# Editing a minibinder against an AgmX/PglI C-terminal domain protein

The target was an AgmX/PglI C-terminal domain-containing protein from Xanthomonadaceae.

Target sequence: MTAFILLALQLATAPVSFEQAKVLADSYEASLSPSAKLALVKTQGGALGAAFEKCGSLAESPIKPFTVVAHVSEIGATDQTWLSGNSSLAQCVQRKLSTATFPANGGRSFYTSYEFTFEP

Starting binder: MRRRRWKQIQQAFFMLMFIIEDMRENGGRSRHARRLKRQLKSRLLQMKDDVDEDEREMVIELLEELESI

Co-folded model of the target and the binder:
């Protein structure tokens, strides 16, 4: 009984997996105009720069790629994140990005992703 | 893969942010920063020729920032 309630809350408020969250992020981002995409990247860059300020010393050689997906609330607060990647840098960055804020998106929540990779 | 072009710009910007912070923390001795700076410069120069006007302005800004560090 308790498990059904928890599962229903997860389905109502957030996807179950990284892969599902990534699809939602890609869909949202694809809906943006070119200028809105670039504005989003600038906001993400600021958040990631702040994360690297705290986490950058954890980088390995070679640096392992990772992706963080974030759900951003109606008020612009990150309220959930998902990580693909298992390095200490990735985990530290995920934690720091969990507190990132975005400009309000007209009172609408959204998914977006931070893809940190050196490959196309 | 045209939809991935802005993601390539995103990835370049994120790499630049990492390089900036790594150089701040480690100074000019960082082997990550020097290698990544050369790699990113090459990638940005290639992208500059391949992107739309709005994207090109951002690529040029990234190149200028990269060269300033």
């Amino acid at each position: 009984m308790t498990a059904f309630i928890l599962l229903a809350l997860q389905l109502a408020t957030a996807p179950v997996s990284f892969e599902q969250a990534k699809v939602l992020a890609d869909s949202y981002e694809a809906s943006l105009s070119p200028s809105a995409k670039l504005a989003l990247v600038k906001t993400q860059g600021g958040a990631l720069g702040a994360a690297f300020e705290k986490c950058g010393s954890l980088a390995e050689s070679p640096i392992k790629p990772f992706t963080v997906v974030a759900h951003v609330s109606e008020i612009g607060a990150t309220d959930q994140t998902w990580l693909s990647g298992n390095s200490s840098l990735a985990q530290c960055v995920q934690r720091k990005l969990s507190t990132a804020t975005f400009p309000a998106n007209g009172g609408r929540s959204f998914y977006t992703s931070y893809e940190f990779t050196f490959e196309p | 893969m045209r939809r991935r072009r802005w993601k390539q710009i995103q990835q370049a910007f994120f790499m630049l942010m990492f390089i900036i912070e790594d150089m701040r923390e480690n100074g000019g001795r960082s082997r990550h920063a020097r290698r990544l700076k050369r790699q990113l410069k090459s990638r940005l120069l290639q992208m500059k020729d391949d992107v739309d006007e709005d994207e090109r302005e951002m690529v040029i800004e990234l190149l200028e920032e990269l060269e300033s560090i």

All structures and binding effects described here were predicted by computation, not measured at the bench.

## 1. Q11Y and H32N

The first candidate combined Q11Y and H32N. In binder helix 1, Q11 had hydrogen-bonded to target E115 and touched T117; in helix 2, H32 had rested against target loop residues S61 and I63. Against the starting design, the predicted advantage went to the incumbent.

Y11 lay along target F116, T117 and F118 without the hydrogen bond, and N32 only grazed the loop. Either loss could have been responsible.

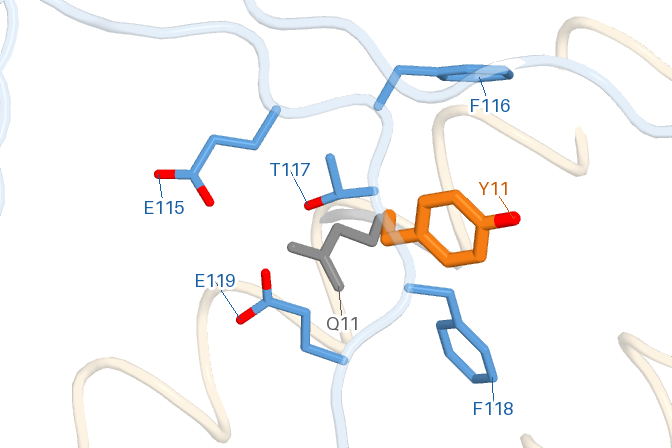
Q11Y beside target E115 through E119, with the old side chain gray, the new one orange and target residues blue. The close-ups each come from a single predicted structure, whose polar contacts are dashed; the description keeps to bonds found in a majority of the models.

## 2. H32R

H32R alone replaced the histidine lying against target S61 and I63. It raised the predicted affinity, and this candidate became the incumbent.

R32 kept the I63 contact and hydrogen-bonded to target S61 and the backbone of E60. Arginine's reach and hydrogen-bond donors probably suited this loop. Elsewhere, an unfavorable approach between binder E21 and target E53 disappeared.

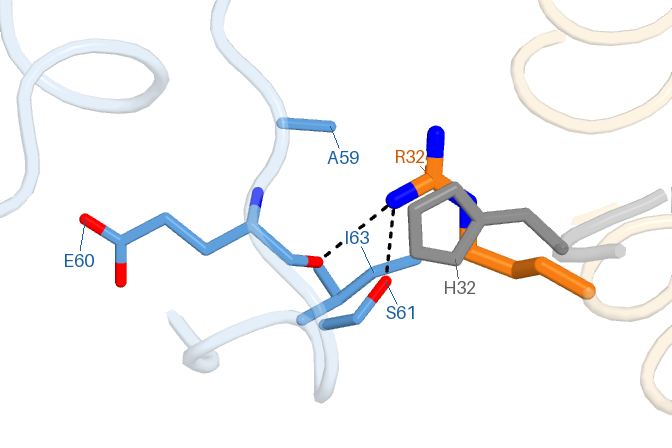
H32R with target A59, E60, S61 and I63.

## 3. E61Q

E61Q neutralized a glutamate in binder helix 3 that had only brushed target K42. With it applied, modelled binding stayed flat, and the edit was not kept.

Q61 was just as peripheral, so the charge apparently contributed little.

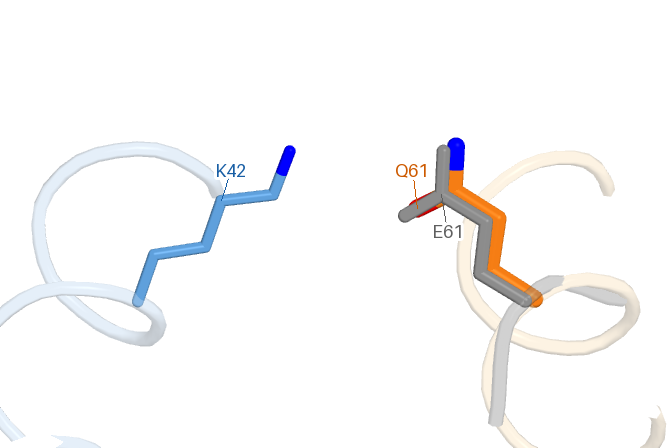
E61Q near target K42.

## 4. D54E

D54E lengthened a helix 3 side chain that had skimmed target P34 and L38. Against the incumbent, the prediction was a tie, and D54 stayed.

E54 reached target S35, but this small contact at the rim seemed to be worth little.

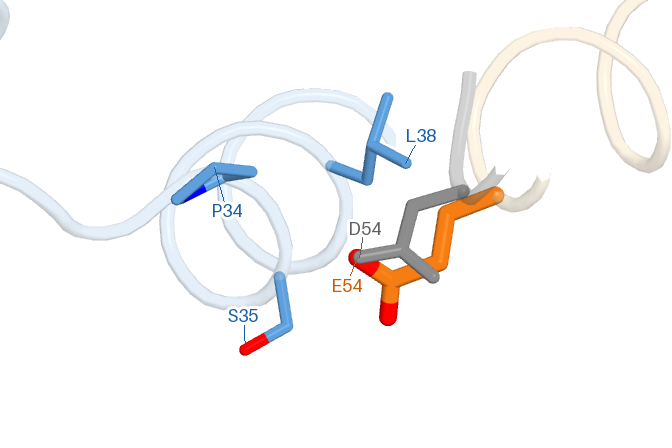
D54E with target P34, S35 and L38.

## 5. F13Q and E21T

F13Q and E21T both lay in helix 1, where F13 had covered target V41 and G45, and E21 had met target F52 and E53. The pair left computed affinity about unchanged and was set aside.

Q13 retained only V41, while T21 kept both neighbors. Binder R24 gained a salt bridge to target E53, and binder R32 lost its hydrogen bond to S61. Gains and losses may have cancelled.

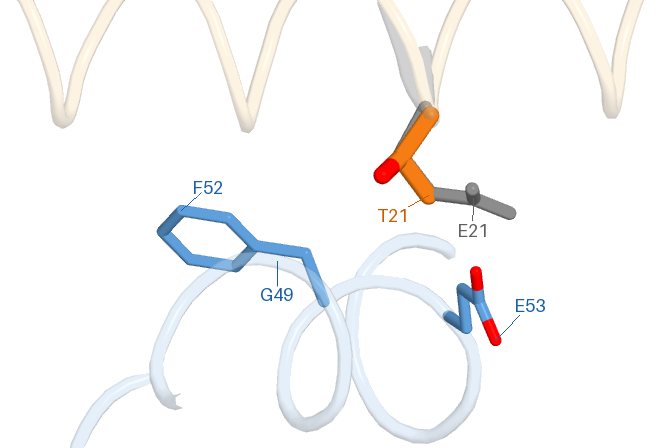
E21T with target G49, F52 and E53.

## 6. K7T and R43M

Next came K7T and R43M. In helix 1, K7 had formed salt bridges with target E29 and E115 and a hydrogen bond with S113. In helix 2, R43 had leaned on target F118 and hydrogen-bonded to the E119 backbone. With both edits applied, predicted binding went down.

T7 scarcely reached E115, and M43 kept F118 but lost the hydrogen bond. Binder W6, Q11 and F14 also shed contacts. Removing positive charge and hydrogen bonds beside an acidic surface was a plausible cause, though the edits' shares could not be separated.

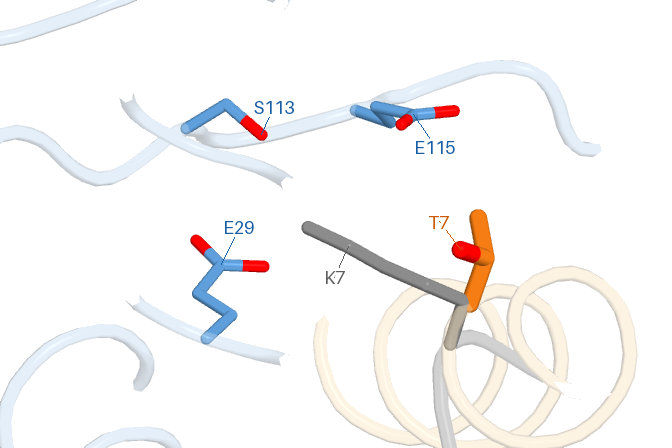
K7T with target E29, S113 and E115.

## 7. M17F

M17F put a ring in helix 1 where methionine had spanned target G45, G49 and F52. Against the incumbent, the modelled result was a draw, so M17 remained.

F17 covered both glycines but lost F52. Glycines leave a flat patch on a helix, which probably accommodated the ring without rewarding it.

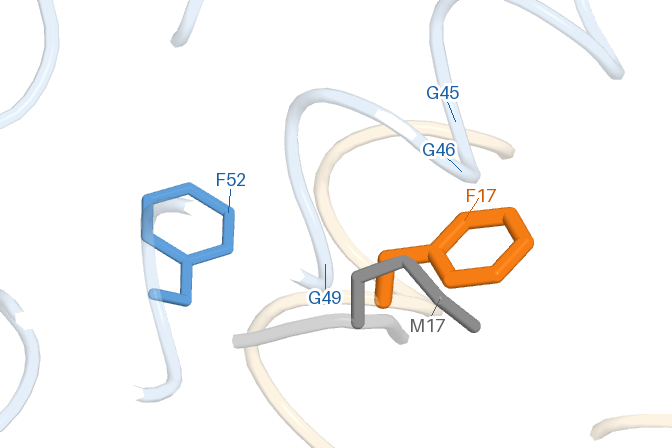
M17F with target G45, G46, G49 and F52.

## 8. F18L

F18L shrank a helix 1 residue that had nestled among target F52, A59, I63 and F116. This lowered the predicted affinity.

L18 no longer reached A59, and binder R32 lost its hold on the neighboring target loop. Since leucine is also hydrophobic, the pocket probably needed the size and shape of the ring as well.

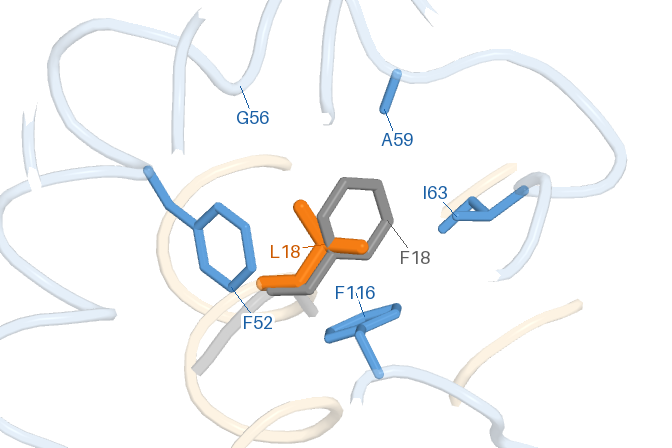
F18L among target F52, G56, A59, I63 and F116.

## 9. F14Y and R32N

This candidate paired F14Y with R32N. In helix 1, F14 had sat between target Q44, G45 and L48 on one side and Y114 and E115 on the other; R32 had held target E60, S61 and I63. With these substitutions, computed binding fell.

Y14 hydrogen-bonded to Q44 and touched F116 but lost G45, while N32 all but left the loop. Binder Q11 also lost its bond to target E115. Both candidates carrying N32 had now fared worse, suggesting that asparagine was too short, though neither isolated it.

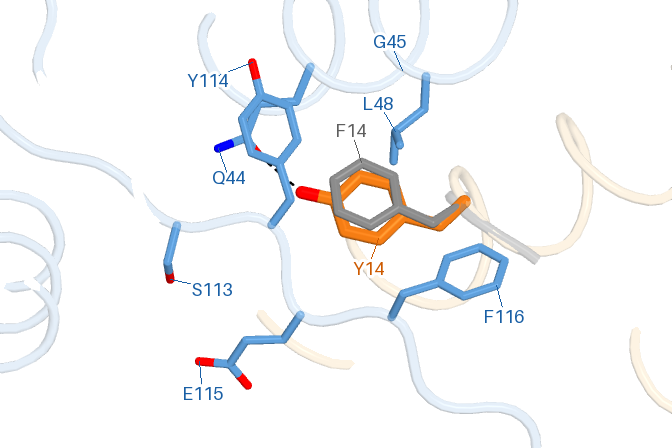
F14Y with target Q44, G45, L48 and S113 through F116.

## 10. M1S and E21A

M1S changed the binder's first residue, which had no persistent target contact, and E21A trimmed the glutamate beside target F52 and E53. Against the incumbent, the predicted advantage went to the candidate, and both edits were carried forward.

S1 remained free, and A21 kept both neighbors. Binder R3 gained a salt bridge to target D26 and binder Q11 a hydrogen bond to T117, although hydrogen bonds to target S113 were lost. Removing an acid beside E53 may have helped, but E21T had also done that, alongside F13Q, without a gain. The credit therefore stayed with the pair.

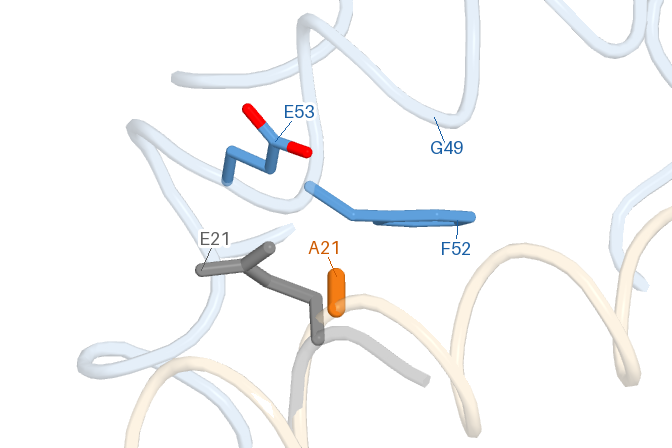
E21A with target G49, F52 and E53.

## 11. K7Q and F13M

K7Q was tried with F13M. Binder K7 now bridged target D26, E29 and E115 but also sat near the like-charged K22, and F13 covered target V41 and G45. The edits left predicted affinity essentially unchanged and were dropped.

Q7 gave up the salt bridges, while M13 kept phenylalanine's neighbors and added target K42. Position 13 apparently did not require a ring.

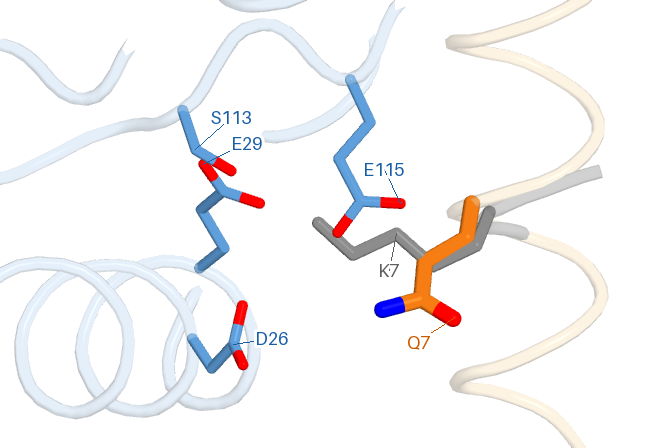
K7Q with target D26, E29, S113 and E115.

## 12. Q11R and R24K

Q11R and R24K were both in helix 1. Q11 had hydrogen-bonded to target T117 and touched F118, and R24 had paired with target E53. With both applied, modelled binding held level, and neither was retained.

K24 preserved the salt bridge. R11 formed one with target E115 but lost the T117 hydrogen bond, probably an even exchange of polar contacts.

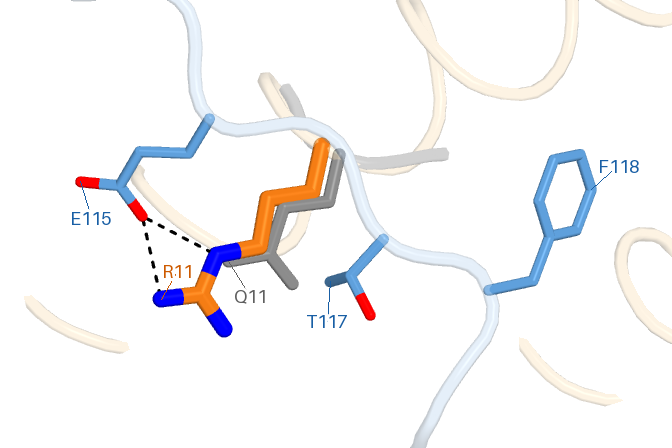
Q11R with target E115, T117 and F118.

## 13. K7Q

K7Q by itself removed the lysine that bridged target D26, E29 and E115 near K22. Compared with the incumbent, it was a predicted tie, and K7 stayed.

Q7 made only glancing contact with E115, and binder R3 lost its bridge to D26. These salt bridges evidently counted for little overall, perhaps because water competed for them or because repulsion from K22 offset them. That also weakened the case for blaming candidate 6 on the charge at position 7.

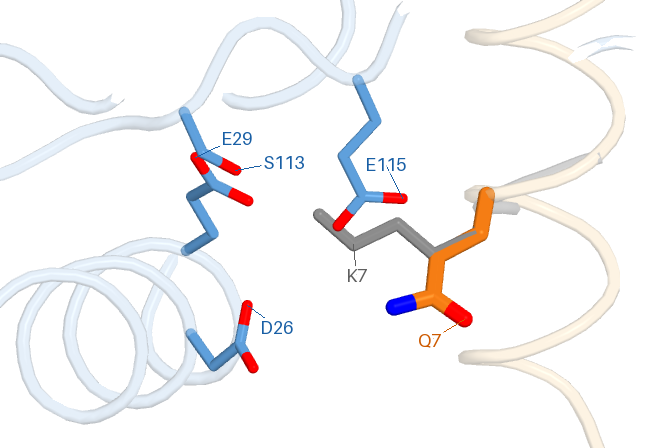
K7Q with target D26, E29, S113 and E115.

## 14. Q11E and L40F

Q11E acidified the residue bonded to target T117, and L40F enlarged a helix 2 leucine resting on target F118. Together they reduced the computed affinity.

E11 hydrogen-bonded to T117 and to the backbone of T117 and F118, but F40 left F118 and only skimmed E119. Binder F14 lost target G45 and E115, and binder F18 lost F116. The extra hydrogen bonds seemingly could not make up for disturbed packing, or for a new acid near target E115.

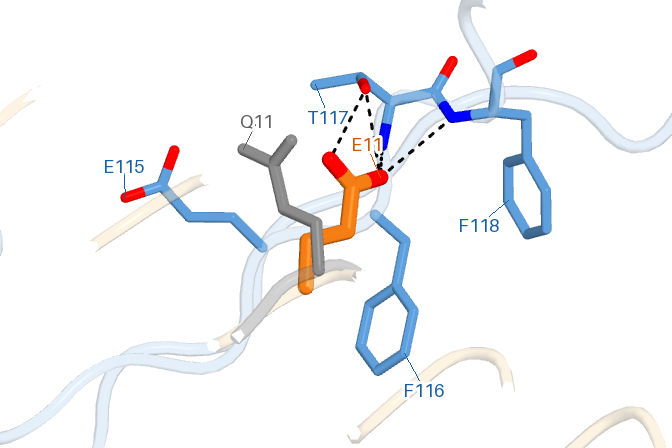
Q11E with target E115, F116, T117 and F118.

## 15. R3H and M17Q

R3H and M17Q altered helix 1, where R3 had paired with target D26 and M17 had touched target G45 and F52. With these in place, predicted binding stayed about the same, and the incumbent stood.

H3 traded the salt bridge for contact with target E29 and A30, and Q17 kept methionine's neighbors. Both positions appeared tolerant.

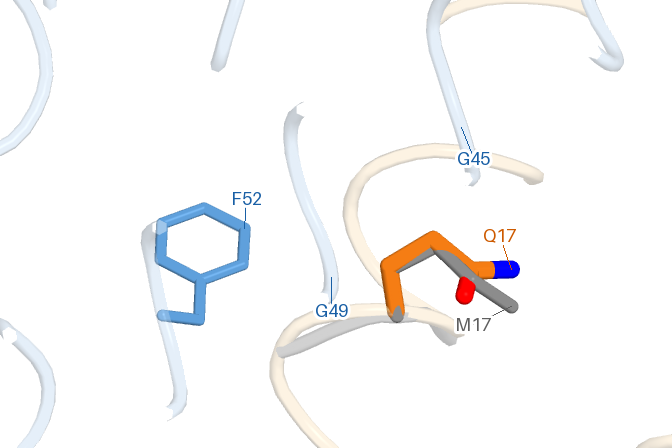
M17Q with target G45, G49 and F52.

## 16. F18K and R43K

F18K replaced the ring among target F52, A59, I63 and F116, and R43K replaced the arginine touching target F118 and the E119 backbone. Against the incumbent, the predicted advantage lay with the incumbent by a wide margin.

K18 lost A59 and brought a charge into a hydrophobic pocket, while K43 lost the backbone hydrogen bond. Given the result for F18L, burying the lysine was the likelier main cost, though R43K may have contributed.

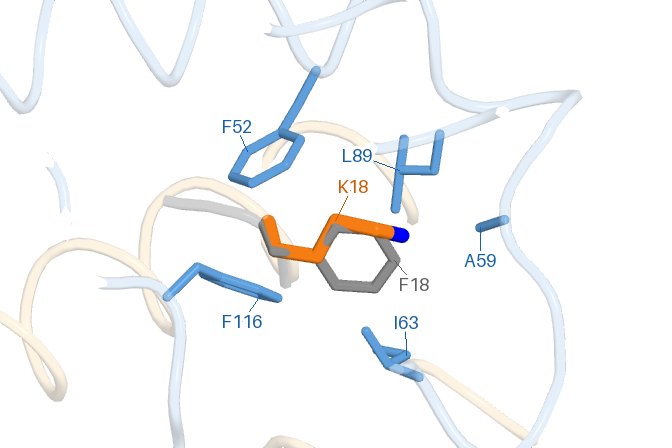
F18K among target F52, A59, I63, L89 and F116.

## The final design

The best design was candidate 10, carrying M1S, E21A and H32R. It was predicted to bind far better than the start, and its interface was modelled with confidence.

Final binder: SRRRRWKQIQQAFFMLMFIIADMRENGGRSRRARRLKRQLKSRLLQMKDDVDEDEREMVIELLEELESI

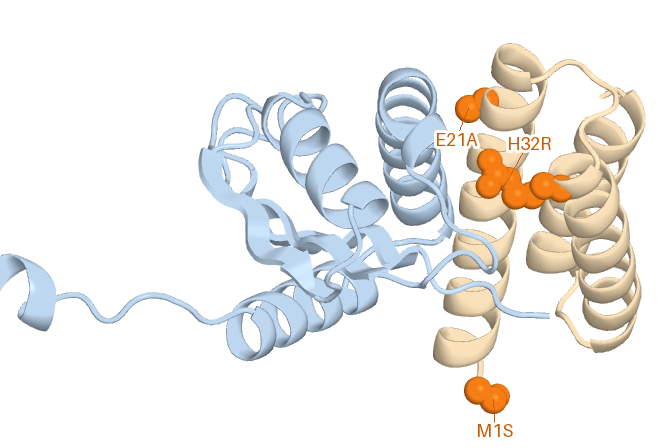
The final complex, with the target pale blue, the binder pale orange and side chains that differ from the start as orange spheres.

## What this target wants

The predictions favored a hydrophobic core on binder helix 1. The clearest requirement was phenylalanine at 18, filling the pocket of target F52, A59, I63 and F116. Beside it, F14 lay between the target's helix and strand, while binder M15, L40 and R43 gathered around target F118. Candidates that changed 14, 40 or 43 all fared worse, though always with a second edit.

At the margins, the models favored arginine at binder 32, although its loop contacts did not persist in the final model, and alanine at 21 together with serine at 1. Glutamine or arginine served at 11, facing target E115 and T117. Binder positions 3, 13, 17, 24, 54 and 61 tolerated the substitutions tried, and 7 accepted glutamine, so individual salt bridges seemed to matter less than core packing.

Above all, the predictions argued against a smaller or charged residue at 18. More tentatively, they disfavored asparagine at 32, extra bulk at 40, tyrosine or glutamate at 11, and losing the hydrogen bond from R43 to the target backbone.